Mutating a nanobody against a bacterial bifunctional nuclease family protein

The target is a bacterial protein of the bifunctional nuclease family, with this sequence: MSKLVEAEVAKVVISQVTEGQLVWLREKGKGEKGRRFVIVIGIFEALAMRRAMMGEAPPRPQTHELIYRILDGLNAQVERVTVSDLRDNTFYAVLTLRVGDKTVEIDARPSDALTIAVHYRVPVFVSEKVFREAAE

The starting binder is a 120-residue nanobody (VHH): EVQLAESGGGLVEPGGSLRLSCAASGRTSSIVAYGWGRQAPGKQRELVATIIGRYYRRYVDSVKGRFTISRDNAKNTVYLQMNSLKPEDTAVYYCNAVIEDEYDILTVSWGQGTQVTVSS

Co-folded model of the target and the binder:
């Protein structure tokens, strides 16, 4: 695995002119000189991410809120999310949990993993390979 | 403001290939996506291909496997490689750019078009 770079979700745009919703990631702590790239995600994942960014909860838990409740109920701690790879135009992510003294790594779509990271306010990392290949 | 200039159209026999180019100028740093549309005589313009960022690509079903969109960020240029052309592909092809303003509003700018004719 290539070197990891700390990053953040810069913004989520709900688009009326593209066939998907846009999420920008950028290097943390670099201001305008930091690298950034876009991931295209679905509407339901984008809305969940927006709720997480704003600290909002829907009247009934939707899928992502259910995930949070399951994690909380099992006393699993979210430690970090890593956007680990870009292969065949597909981004890959890993959700890292701590359950007791054990570390658990779960393969996830970046849309879901990043939403969870934003909800719990935990660090996001991006591999150098991904930044190098995807940054604009 | 963003200006788009298409080139590469022409007359080609069925089964042939063409490569369209679209050069963007002006506020090119505001461009978040490029695309190609086409308009055949008496028809409405249809979107043909879209590229967002460096790697996200989508195509209308009628051109999948035959057309490829790509971009060269250093030249602010987007391309449409058209292979295995059919008479049905005859149309004016228009480049577009999706532009984000300072208020995060997305708008679309279109070029003037380049004619592609597929005929014996």
């Amino acid at each position: 695995m290539s070197k990891l770079v700390e990053a953040e979700v810069a913004k989520v745009v709900i688009s009326q002119v593209t066939e998907g919703q846009l999420v920008w990631l950028r290097e943390k702590g670099k201001g305008e000189k930091g690298r950034r790239f876009v991931i295209v995600i679905g509407i339901f994942e984008a809305l969940a991410m927006r709720r997480a960014m704003m600290g909002e909860a829907p009247p009934r838990p939707q899928t992502h809120e259910l995930i949070y409740r399951i994690l909380d109920g099992l006393n699993a701690q979210v430690e970090r999310v890593t956007v680990s790879d870009l292969r065949d135009n597909t981004f890959y992510a890993v959700l890292t949990l701590r359950v007791g003294d054990k570390t658990v790594e779960i393969d996830a779509r970046p849309s879901d993993a990043l939403t969870i990271a934003v909800h719990y306010r935990v660090p996001v990392f991006v591999s150098e390979k991904v930044f190098r290949e995807a940054a604009e | 403001e963003v200006q788009l200039a298409e080139s590469g159209g022409g007359l080609v026999e069925p089964g042939g290939s063409l490569r369209l180019s679209c050069a963007a100028s002006g506020r090119t740093s505001s461009i978040v996506a490029y695309g190609w549309g086409r308009q055949a005589p008496g028809k409405q313009r249809e979107l043909v291909a879209t590229i967002i960022g460096r790697y996200y690509r989508r195509y209308v079903d009628s051109v999948k496997g035959r057309f490829t969109i790509s971009r060269d960020n250093a030249k602010n240029t987007v391309y449409l490689q058209m292979n295995s052309l059919k008479p049905e592909d005859t149309a004016v092809y228009y480049c577009n750019a999706v532009i984000e303003d300072e208020y995060d509003i997305l708008t679309v700018s279109w070029g003037q078009g380049t004619q592609v004719t597929v005929s014996s």

Every structure and effect described here comes from computation, not measurement. Residues are numbered sequentially along each chain, not by an antibody scheme.

The nanobody engages the target with all its binding loops. In CDR1, V32 rests on target W24. In CDR2, I52 lies against target T18, L22 and V40, Y56 also meets V40, and R58 forms a salt bridge with target E19. Binder Y55 touches target L86, N89, E133 and A134 and hydrogen bonds to the E133 backbone, while binder R54 bonds to the backbone of target A135. In CDR3, E100 and D104 pair with target K11, L106 covers target V13, S15 and V17, and V98 and V108 also lean on target V17.

Each candidate is made from the best design so far, called the parent sequence, and compared with it.

1. It seems from the prediction that Y55E, Y56K and R57K, placed together in CDR2, are highly unfavorable to binding. No reliable bound arrangement emerges, so there are no new contacts to inspect. Putting charges where tyrosines meet the nonpolar target residues L86 and V40 is a plausible cause, though the mutations cannot be judged separately.

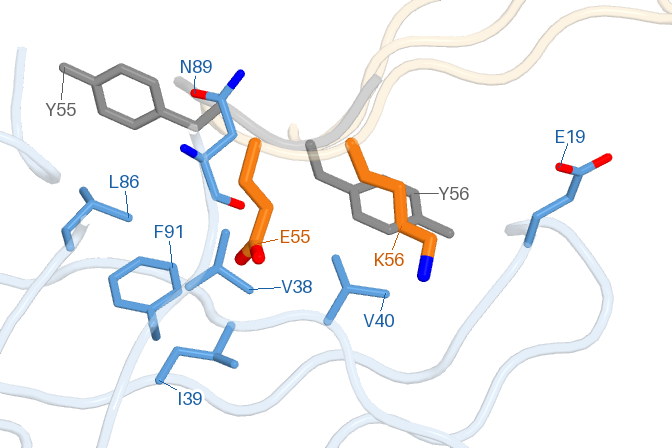
Binder mutations Y55E and Y56K near target V40, L86, N89 and F91, with old side chains in gray, new ones in orange and target residues in blue. Each close-up shows one of several predicted models, with close polar atoms joined by dashes; the discussion ignores those that don't recur across predictions.

2. For Y56F in CDR2 with L106I in CDR3, the predicted binding outlook is negative. Binder F56 still meets target V40, but I106 keeps only target V13, giving up S15 and V17. New packing of binder V32 on target L22 and binder E100 on target K11 does not compensate. Either the missing hydroxyl or isoleucine's different branching could be responsible.

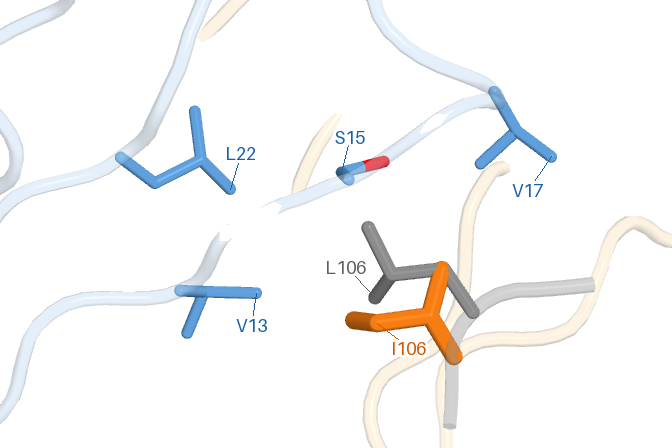
Binder mutation L106I beside target V13, S15, V17 and L22.

3. Y56W with L106W versus the parent sequence: the predicted advantage goes to the parent. Both tryptophans keep the old contacts, with W56 also reaching target E19 and W106 reaching target T18 and L22. Binder V98, however, loses target T18. The bulky rings may disturb the surrounding fit, so touching more of the target need not help.

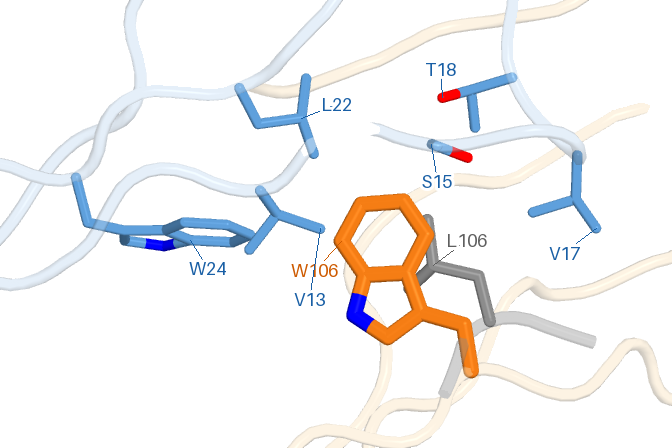
Binder mutation L106W among target V13, S15, V17, T18 and L22.

4. The computed effect of E100L in CDR3, judged against the parent sequence, is an improvement in binding. The glutamate's salt bridge to target K11 gives way to leucine packing on target W24. Binder D104 keeps its own bridge to K11 and now packs against it too. A nonpolar contact with the tryptophan ring is probably worth more than another charge beside an already paired lysine. E100L is carried forward.

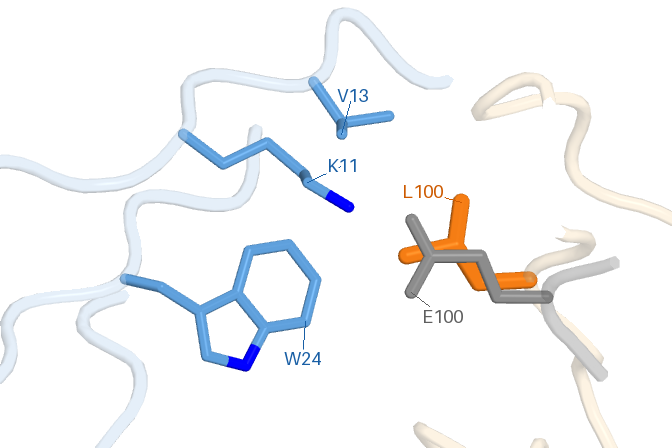
Binder mutation E100L with target K11, V13 and W24.

5. Y56L with L100A leaves the nanobody a much weaker binder in the prediction. Binder L56 holds target V40 and adds N89, while A100 loses target W24 and finds no stable replacement. Binder Y55 gains target F91 but drops its hydrogen bond to E133. Alanine is probably too short to do the leucine's job, although Y56L may share the blame.

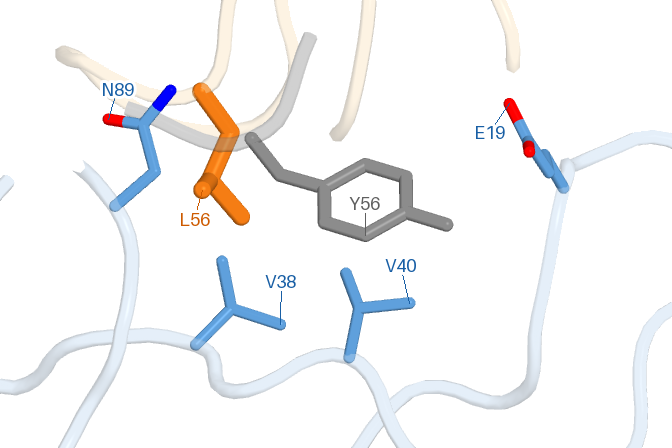
Binder mutation Y56L near target E19, V38, V40 and N89.

6. The variant with V32I in CDR1 and L106N in CDR3 is expected to bind far worse. Binder I32 touches target L22 as well as W24, but the polar N106 retains only target S15. Binder L100 slips from target W24 to V13, and binder D104 stops packing on target K11. The larger isoleucine may displace L100, or the amide may suit this valine-rich surface poorly.

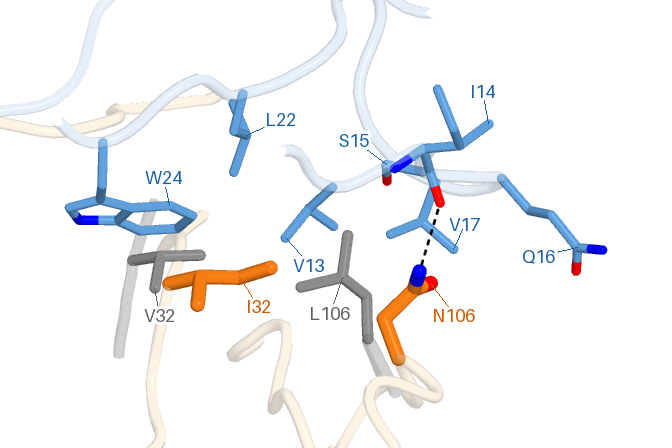
Binder mutations L106N and V32I with target V13, S15, V17, L22 and W24.

7. Placed in the parent sequence, I52V and R58K in CDR2 with L106I in CDR3 seem strongly unfavorable to modelled binding. The shorter V52 loses target T18 and L22, keeping V40 and picking up V38. Binder K58 forms a salt bridge with target E19, and I106 this time preserves the leucine's contacts. Suspicion therefore falls on lost reach at position 52, but that change is not isolated.

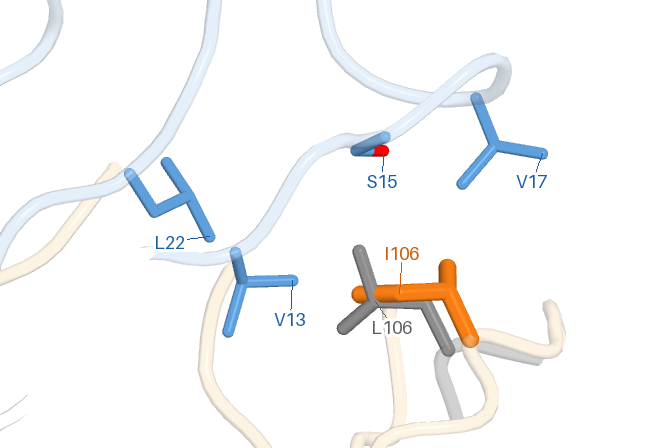
Binder mutation L106I against target V13, S15, V17 and L22.

8. Y56K with L106M versus the parent sequence: roughly a tie in predicted binding, so the parent stays. Binder K56 still lies on target V40, presumably through its hydrocarbon stem, and the flexible M106 adds target L22 to the leucine's contacts. Binder Y55 leaves target E133 and A134 for I39 and a hydrogen bond to the V40 backbone. These gains and losses may cancel.

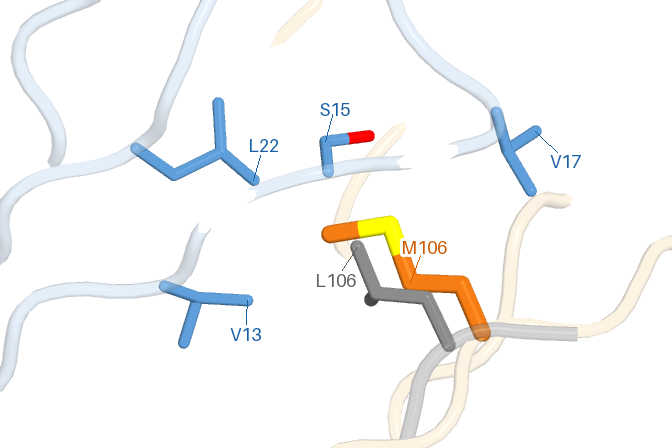
Binder mutation L106M beside target V13, S15, V17 and L22.

9. The predicted effect of L106A alone on binding is about neutral, and the parent sequence is unchanged. Alanine loses target V13 and only grazes S15 and V17. Meanwhile binder L100 picks up target V13, and binder V32 picks up target L22. These neighbors may compensate, which would explain why a well-packed leucine proves dispensable.

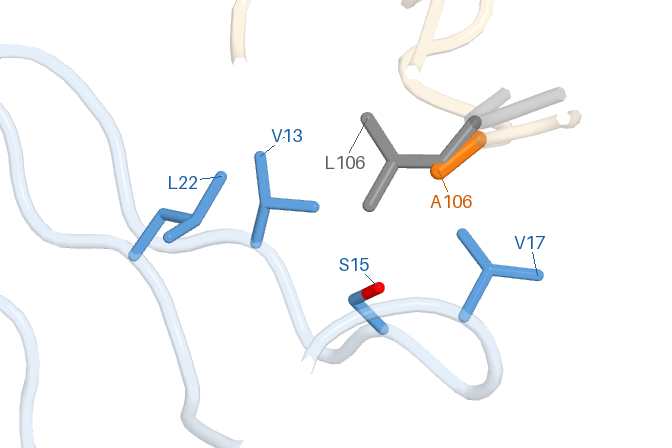
Binder mutation L106A with target V13, S15, V17 and L22.

10. Y56Q, R58Y and L100A together leave a binder that is predicted to be far weaker. Binder Q56 and Y58 still meet target V40 and E19, respectively, whereas A100 again loses target W24. This second large loss involving L100A supports the value of the leucine, although both candidates also replace binder Y56.

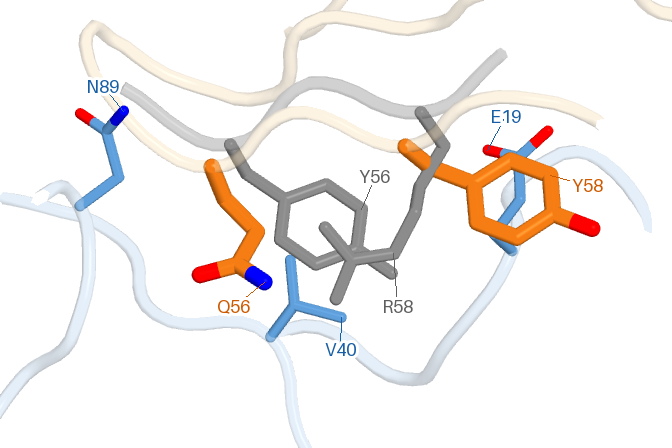
Binder mutations Y56Q and R58Y near target E19, V40 and N89.

11. The Y55F variant is expected to bind about as well as the parent sequence, and is not adopted. Phenylalanine keeps the packing on target L86, N89, E133 and A134, but has no hydroxyl to bond with the E133 backbone. That hydrogen bond apparently contributes little.

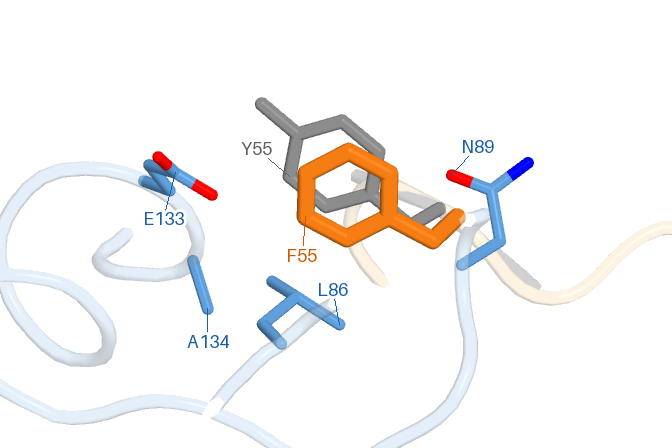
Binder mutation Y55F among target L86, N89, E133 and A134.

12. It seems that V32I, I52A and L106P, one in each binding loop, are very unfavorable to predicted binding. The nanobody cannot be placed on the target with confidence, so contacts offer no explanation. Alanine might leave a gap over target T18, L22 and V40, and proline might distort the CDR3 backbone.

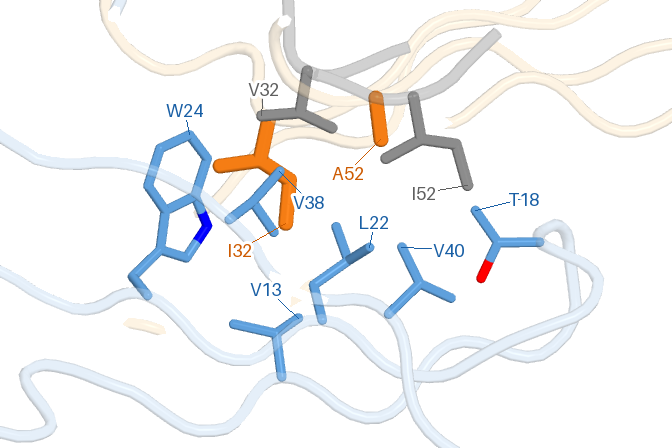
Binder mutations I52A and V32I with target T18, L22, W24 and V40.

13. For Y55T in CDR2 with V108E in CDR3, the computed binding outlook is positive. Binder T55 keeps target L86 and N89 and trades E133 and A134 for F91. Binder E108 rests on target V17, as the valine does in the parent. Compact threonine may fit better beside L86 and F91, but the glutamate could also contribute. Both mutations join the parent sequence.

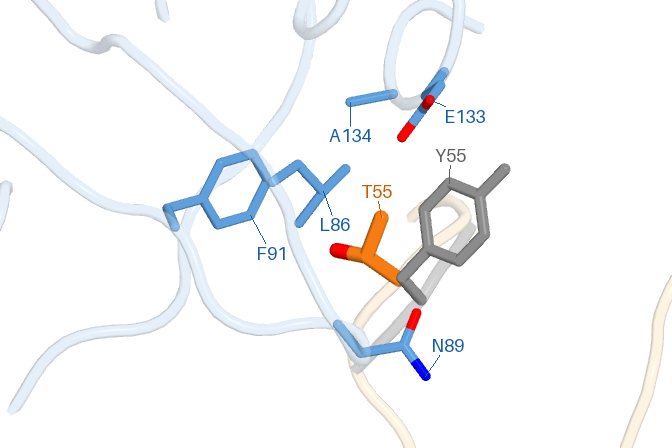
Binder mutation Y55T near target L86, N89, F91, E133 and A134.

14. The combined effect of R57Y in CDR2 with I105T and L106A in CDR3 is an improvement in predicted binding. Binder position 57 only brushes target N89 before and after, position 105 has no lasting contact either way, and A106 keeps just target S15. Binder R58 regains a salt bridge with target E19. The mutated residues' own contacts do not explain the gain, which may come indirectly from loop positioning. All three are carried forward.

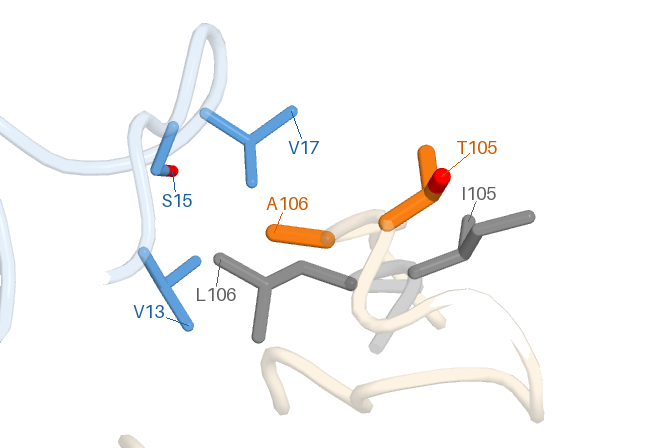
Binder mutations L106A and I105T with target V13, S15 and V17.

15. I52M with R58H, both in CDR2, leaves the nanobody a weaker binder as modelled. Binder M52 keeps target T18, L22 and V40, while H58 replaces the salt bridge to target E19 with a hydrogen bond. Contact with target A134 passes from binder T55 to R54. Mostly uncharged histidine may be a poorer partner for the glutamate, or methionine may fit less snugly than isoleucine. The parent sequence stands.

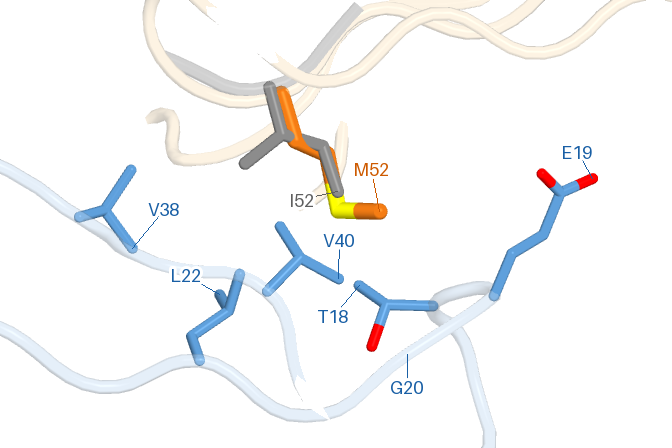
Binder mutation I52M among target T18, E19, L22, V38 and V40.

The best design is candidate 14, which carries Y55T, R57Y, E100L, I105T, L106A and V108E. Its interface is modelled with confidence, and its predicted binding is far better than that of the starting design.

Its sequence is: EVQLAESGGGLVEPGGSLRLSCAASGRTSSIVAYGWGRQAPGKQRELVATIIGRTYYRYVDSVKGRFTISRDNAKNTVYLQMNSLKPEDTAVYYCNAVILDEYDTATESWGQGTQVTVSS

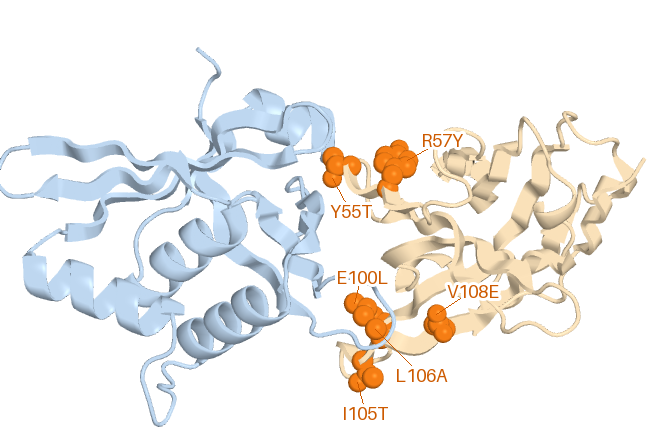
The whole final complex, with the target in pale blue, the binder in pale orange and side chains that differ from the start as orange spheres.

The predictions favor a binder that covers the target's nonpolar strand residues V13, L22, W24 and V40. The clearest evidence is for leucine at binder position 100, against target W24 and V13. Binder V32, I52 and Y56 complete this cover. No candidate that replaces them improves, though none of them is changed alone. Around this patch, the favored design pairs binder D104 with target K11 and binder R58 with target E19, and keeps the hydrogen bond from binder R54 to the backbone of target A135.

Small side chains can suffice elsewhere. Binder position 55 meets target L86, N89 and F91 with a threonine, favored in company with E108, and position 106 needs no more than alanine. The predictions discourage combinations that shorten binder positions 52 or 100, put charges at both 55 and 56, pair methionine at 52 with histidine at 58, or bring isoleucine, tryptophan, asparagine or proline to 106. Each of these warnings rests on mutations made together.